# A nanobody against a gammaproteobacterial GFA family protein

Target sequence: MATSLVATCTCGGFRFESEREPIFQLTCHCLHCRQVSQAPSTNFAFFKLAESEVKGKTVVHSFTTDSGTKTIRETCATCGEMLLDRTEGFPQIIGVVADRIQPPYEFQARCHVWVASKCNEVAVPEGVKMFAGNMH

Starting nanobody sequence: QVQLVESGGGLVQAGDSLRLSCAASGRDFSIISMGWFRQAPGKERERVASILLSDDDTDYADSVKGRFTISRDNAKRTLYLQMNTLKPEDTAVYYCAAASSSDYEYWGQGTQVTVSS

A model of the two together, with the target as the first chain:
Amino acid sequence: MATSLVATCTCGGFRFESEREPIFQLTCHCLHCRQVSQAPSTNFAFFKLAESEVKGKTVVHSFTTDSGTKTIRETCATCGEMLLDRTEGFPQIIGVVADRIQPPYEFQARCHVWVASKCNEVAVPEGVKMFAGNMH
Amino acid sequence: QVQLVESGGGLVQAGDSLRLSCAASGRDFSIISMGWFRQAPGKERERVASILLSDDDTDYADSVKGRFTISRDNAKRTLYLQMNTLKPEDTAVYYCAAASSSDYEYWGQGTQVTVSS
Repeated sequence: MATSLVATCTCGGFRFESEREPIFQLTCHCLHCRQVSQAPSTNFAFFKLAESEVKGKTVVHSFTTDSGTKTIRETCATCGEMLLDRTEGFPQIIGVVADRIQPPYEFQARCHVWVASKCNEVAVPEGVKMFAGNMH
Repeated sequence: QVQLVESGGGLVQAGDSLRLSCAASGRDFSIISMGWFRQAPGKERERVASILLSDDDTDYADSVKGRFTISRDNAKRTLYLQMNTLKPEDTAVYYCAAASSSDYEYWGQGTQVTVSS
């Protein structure tokens, strides 16, 4: 029995599909995510790219992490919503902004990253691992 | 914390083989992938090969496909890179790395591989 997970942007110009559940899920508190999403954090679900379909035009935004790895965030070319996370070190996986994934999917973070820049009023659930920056 | 230590580098001639090893110590149950990267002088570091720990799914840079093989031994906590048919352009410092998110957070010190004509 296959489960199909679908993510779209608000305008409908972008669509992601996966026949498999995500490999892992995390909540990112970095300043870049907070600025782009206009929210205190961003939830990501990561999938195998070979088991996924991506349609729609995006704008690429790249930066280099402290480890020297180039990371790419993609926003919808039409509405500007942040949708995808890709990295040159991880060509076999793709990250999707989990809030865009349609029900009945429920997000559960395995960990929180970049909590050194977390908003003070945001709580991390009990029992969830936290990392000041990237996971260490 | 995870510590990674590479070994097995050296000077070889074109066409030779080498096997690199990466010993992992410490504990981090959140590691999802390990990989090999390399950096030649004056060039950016590049991914050579990676392996997902959940199902051993592997990926290789185009420049090494068919020549290099990534593998691991869970009992010994060791990652390997078998490098066959080496070319002078494979000359680089090779790094073992481990990732617990969408980024590689743990890195070894590197081991030099030099391939002469």

## The site

In the starting model, the nanobody gathered around the target loop bearing Gly89, Phe90, Pro91 and Gln92. CDR1 lay against target Phe24 and Phe90, CDR2 offered two aspartates to target Lys48, and CDR3 reached target Phe46 and the C-terminal tail.

All structures and binding outcomes here came from computation, and none was measured. Numbering is sequential along each chain and follows no antibody scheme. Each round made substitutions in the best nanobody so far, the working design, and was compared with it.

## The CDR3 and CDR2 contacts

Round 1 paired Ser102Asn with Glu105Gln and was predicted to be beneficial. Ser102 had rested on target Phe46. The longer asparagine also reached target Phe24 and hydrogen-bonded to target Thr87. Gln105 stayed against the target's tail, gaining a hydrogen bond to the Met135 backbone. Either could have contributed, and both entered the working design.

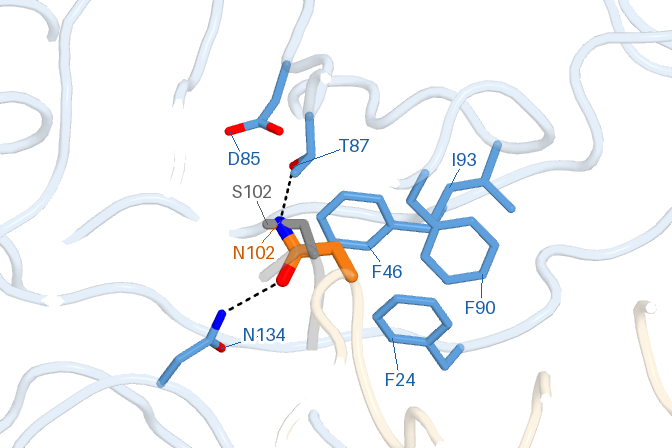
Ser102Asn near target Phe24, Phe46 and Thr87, with the old side chain gray, the new one orange and target residues blue. These views use one predicted model apiece and draw its polar contacts as dashes; the description keeps to bonds found in a majority of the models.

In round 2, Asp55Glu was predicted to be neutral. Asp55 had formed a salt bridge with target Lys48 while sitting near the like charge of target Glu51. Glutamate paired with target Arg20 instead, apparently an even trade, and Asp55 stayed.

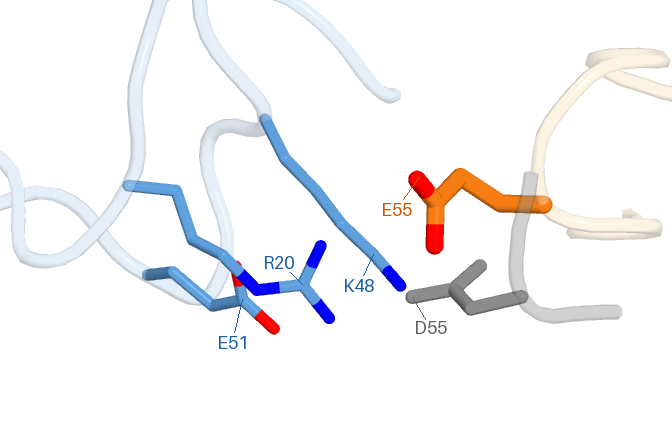
Asp55Glu with target Arg20, Lys48 and Glu51.

Leu52Glu and Asn102Pro, in round 3, were predicted to be severely damaging. No reliable binding arrangement emerged. Leu52 had lain against target Lys48, Phe90 and Gln92, where a carboxylate might be costly to bury, and proline lacks the hydrogen-bond donors that asparagine could offer target Thr87. Both were discarded.

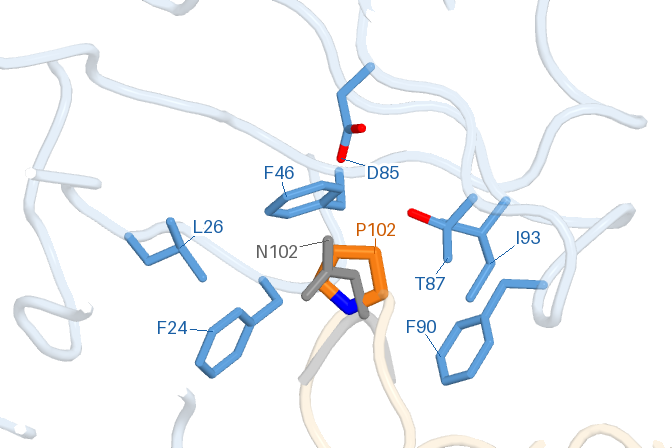
Asn102Pro with target Phe24, Phe46 and Thr87.

Round 4 combined Asp55Leu with Thr58Asn and was expected to reduce affinity sharply. Leucine exchanged the salt bridge for nonpolar contact with target Ile23 and Lys48, while position 58 lost its glancing touch on target Gln92. Binder Ser50 also lost its hydrogen bond to that glutamine. Neither substitution was kept.

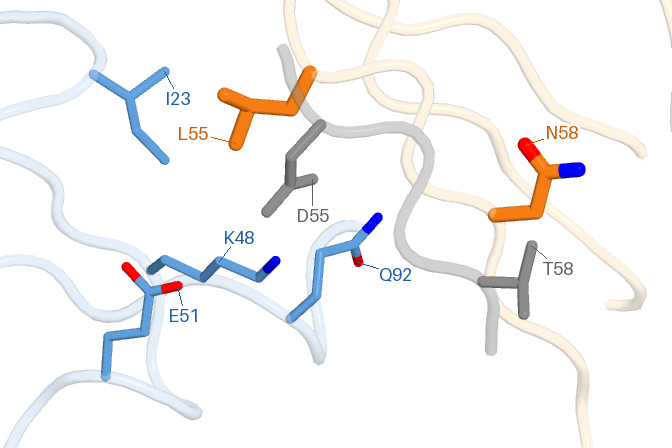
Asp55Leu and Thr58Asn with target Ile23, Lys48 and Gln92.

Asp55Leu returned in round 5 with Asp103Gly, and this pair was expected to hurt badly. The complex could not be modelled with confidence. Glycine removed a side chain that had hydrogen-bonded to target Thr69. With glutamate tolerated and leucine in two rejected pairs, position 55 may prefer an acid, although leucine was never tested alone.

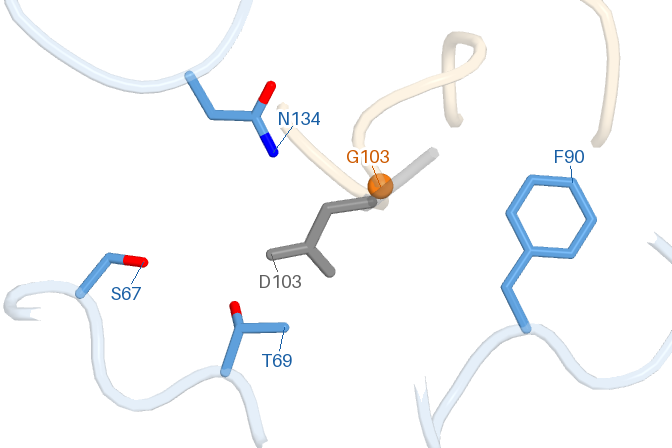
Asp103Gly laid onto the working design's pose, near target Ser67 and Thr69.

## Around target Phe24 and Phe90

Round 6, Ile32Phe with Tyr104Arg, was predicted to be strongly deleterious and was dropped. Ile32 had nestled against target Ile23, Phe24 and Phe90, and Tyr104 against that same Phe90. The variant found no convincing pose, perhaps through crowding at 32 or the loss of the aromatic ring at 104.

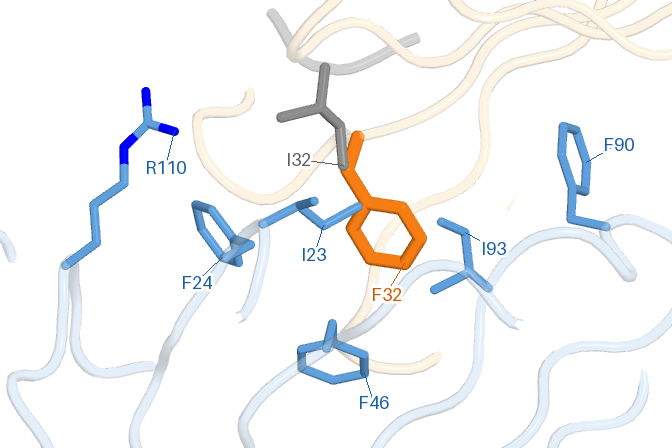
Ile32Phe with target Ile23, Phe24 and Phe90.

In round 7, Ile32Asp with Asp59Ile was expected to reduce affinity greatly. Again the placement was uncertain, and the pair was rejected. A short carboxylate may suit the target's phenylalanines poorly, but Asp59 had contacted target Gln92, so its replacement could equally have been responsible.

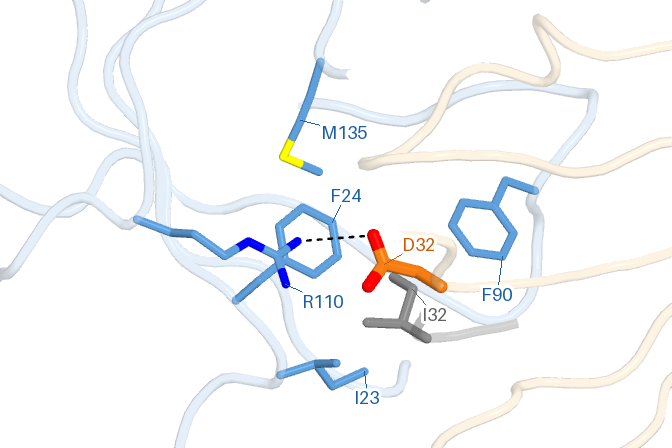
Ile32Asp with target Phe24, Phe90 and Arg110.

Ser101Thr and Tyr106Pro made up round 8, which was expected to hurt. The nanobody shifted, and residue 101 left target Asn134 and Met135 for Leu26, Phe46 and Thr87. Proline had no stable contact where tyrosine had leaned on target His136. The new contacts apparently did not repay the losses, and the working design stood.

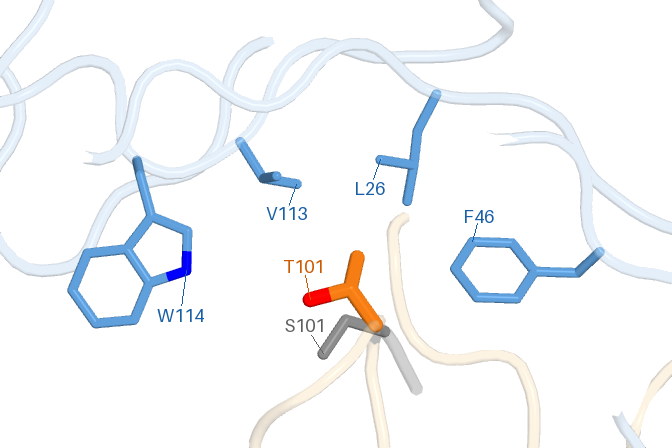
Ser101Thr, with the old binder laid onto the new pose, near target Leu26 and Phe46.

Round 9 brought Ser30Asp and Ile32Val, a pair predicted to be tolerated without gain. Serine had only grazed target Arg110, whereas aspartate formed a salt bridge with it. The smaller valine held target Phe24 and Phe90 but lost Ile23. Binder Ser100 lost its backbone hydrogen bond to target Arg110, possibly offsetting the bridge. Neither was adopted in this round.

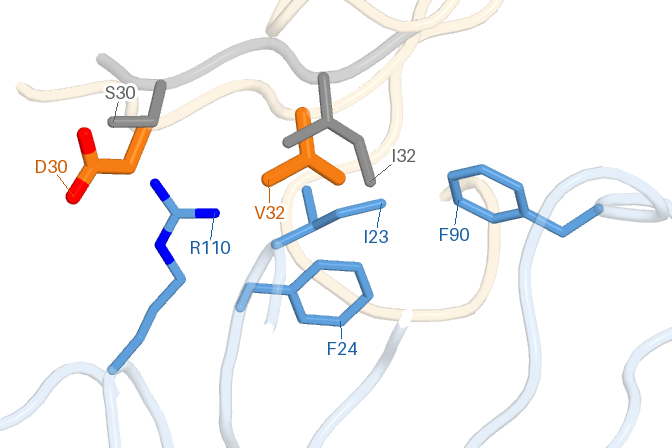
Ser30Asp and Ile32Val with target Phe24, Phe90 and Arg110.

Ile32Glu alone, in round 10, was predicted to be neutral and was not retained. Glutamate also gave up target Ile23, but kept both phenylalanines and formed a salt bridge with target Arg110. Its extra methylene may let it lie along the rings while carrying the charge beyond them, which aspartate would do less easily.

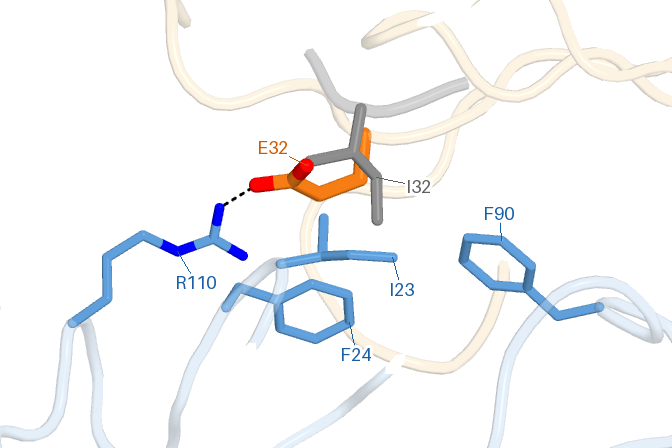
Ile32Glu with target Phe24, Phe90 and Arg110.

For round 11, Leu52Thr with Tyr106Ser was predicted to be highly damaging. No dependable pose was found, and both were discarded. Each shortened a contacting side chain, plausibly withdrawing surface from target Lys48, Phe90 and Gln92 on one side and His136 on the other.

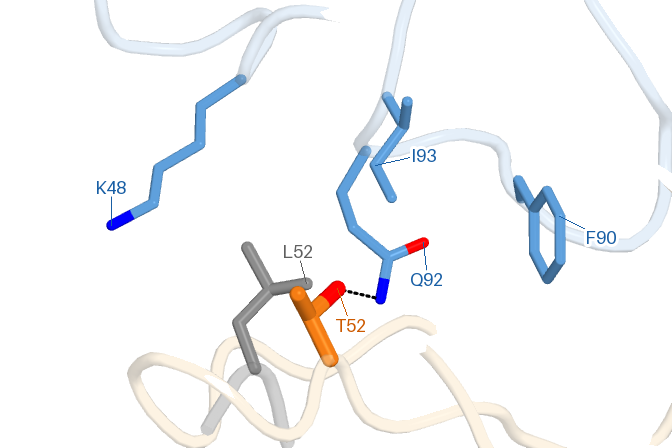
Leu52Thr with target Lys48, Phe90 and Gln92.

Round 12 introduced Ser33Ala, which was expected to enhance affinity greatly. Both serine and alanine sat against target Phe90, so the local contacts alone did not explain the gain. Removing a hydroxyl may have made burial against the ring cheaper. The framework also engaged further: binder Phe37 met target Thr69, and binder Arg45 and Arg47 hydrogen-bonded to the backbone of target Ser67 and Glu88, respectively. Ala33 joined the working design.

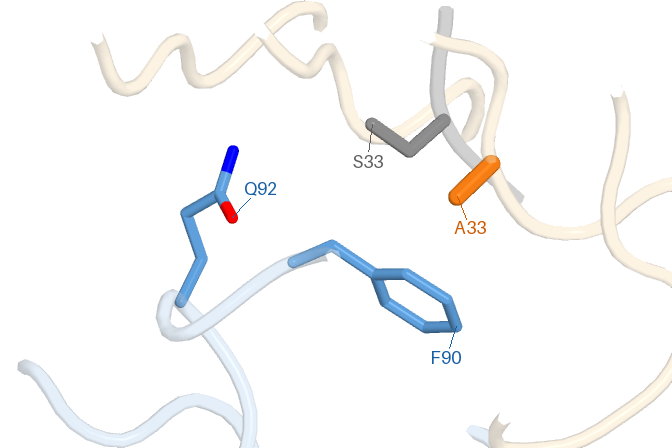
Ser33Ala with target Phe90 and Gln92.

## The flanks of CDR3 and the Gln92 edge

In round 13, Ile32Val with Ser100Glu was predicted to be advantageous. Valine preserved isoleucine's contact with target Phe24. Ser100 had touched target Phe131, and glutamate kept that contact while adding a salt bridge to target Lys129. The charge pair offered a plausible explanation, though it was never isolated. Both were carried forward.

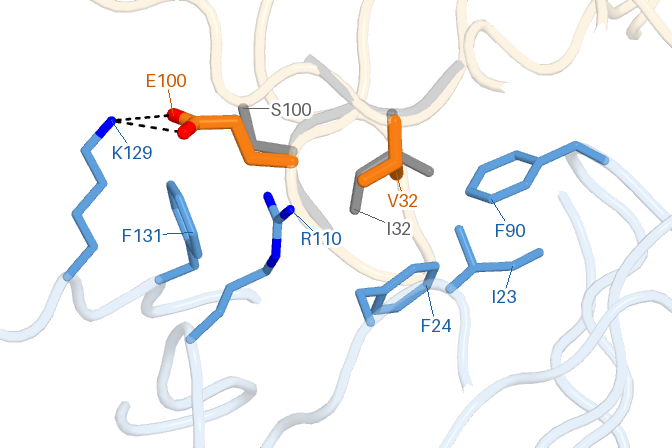
Ser100Glu and Ile32Val with target Phe24, Lys129 and Phe131.

Ser101Gly with Tyr106Ile, in round 14, was expected to hurt severely and was rejected. Both original residues had only brushed the target, serine near Leu26 and Val113, and tyrosine near Lys129 and Phe131. Glycine touched less still, and isoleucine made no lasting contact. Binder Asn102 also lost its hydrogen bond to target Asp85 and its contact with target Trp114, suggesting that the substitutions disturbed the shape of CDR3.

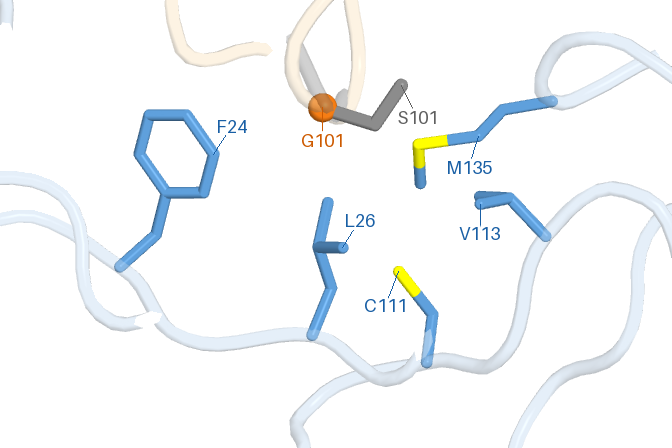
Ser101Gly with target Phe24, Leu26 and Val113.

Round 15 joined Thr58Gly to Tyr104Phe and was predicted to be deleterious. Position 58 skimmed target Gln92 either way. Phenylalanine stayed on target Gly89 and Phe90, but lost tyrosine's contact with target Ser67 and its hydrogen bond to the Gly89 backbone. The missing hydroxyl or a more flexible CDR2 could have been the cause, and neither substitution was kept.

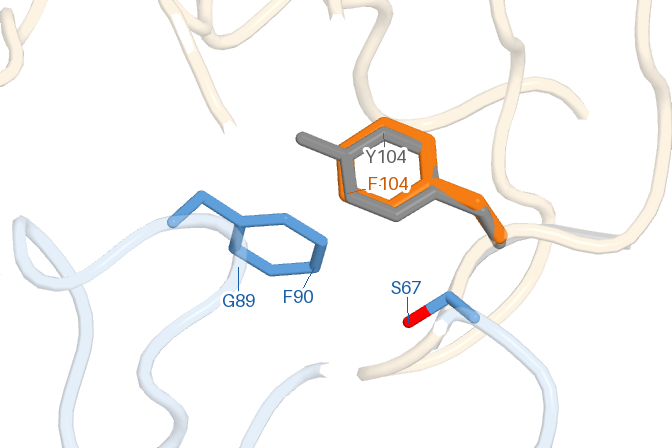
Tyr104Phe with target Ser67, Gly89 and Phe90.

Leu52Arg, in round 16, was expected to reduce affinity drastically. Leucine had fitted against target Gln92 and Ile93, whereas the arginine variant had no credible pose and was discarded. Together with the glutamate and threonine variants, this suggested a spot suited to a medium-sized nonpolar side chain.

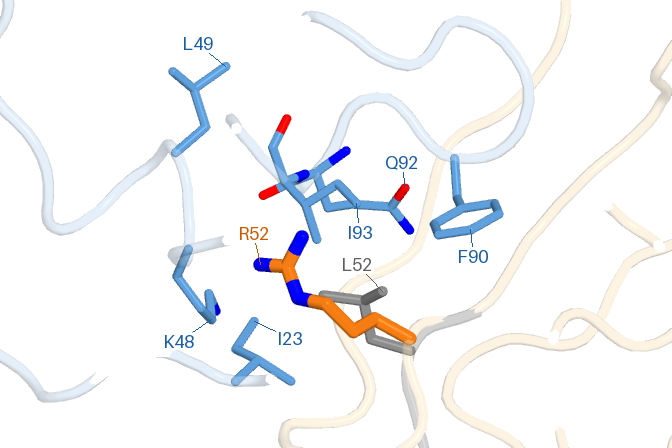
Leu52Arg laid onto the working design's pose, near target Lys48, Gln92 and Ile93.

## What this target wants

The best design carried Ile32Val, Ser33Ala, Ser100Glu, Ser102Asn and Glu105Gln. It had a confidently modelled interface and was predicted to bind far better than the starting nanobody.

Final nanobody sequence: QVQLVESGGGLVQAGDSLRLSCAASGRDFSIVAMGWFRQAPGKERERVASILLSDDDTDYADSVKGRFTISRDNAKRTLYLQMNTLKPEDTAVYYCAAAESNDYQYWGQGTQVTVSS

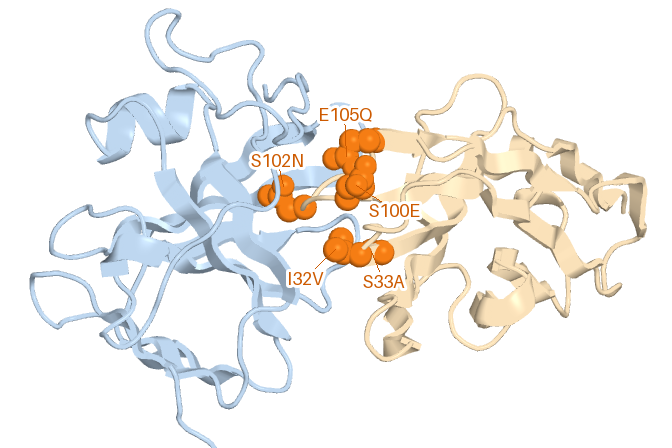
The final complex, with the target pale blue, the binder pale orange and side chains that differ from the start as orange spheres.

The predictions favored a snug, nonpolar fit around target Phe90 and Ile93. The firmest evidence, from single substitutions, supported alanine over serine at binder position 33 and leucine over arginine at 52. Position 32, against target Phe24, accommodated isoleucine, valine or glutamate.

Around that core, the models favored well-placed polar groups on the binder: Asn102 hydrogen-bonding among the target's aromatic residues, Asp103 facing target Thr65 and Ser67, and Tyr104 reaching the target Gly89 backbone. They also favored acids at 55 and 100, near target Lys48 and Lys129, although new salt bridges to target Arg110 brought no net gain. This evidence came mostly from paired substitutions.

Above all, the predictions argued against polar or charged replacements for binder Leu52. More tentatively, they discouraged phenylalanine or aspartate at 32, leucine at 55, replacing Tyr104 or Tyr106, and putting glycine or proline into CDR3.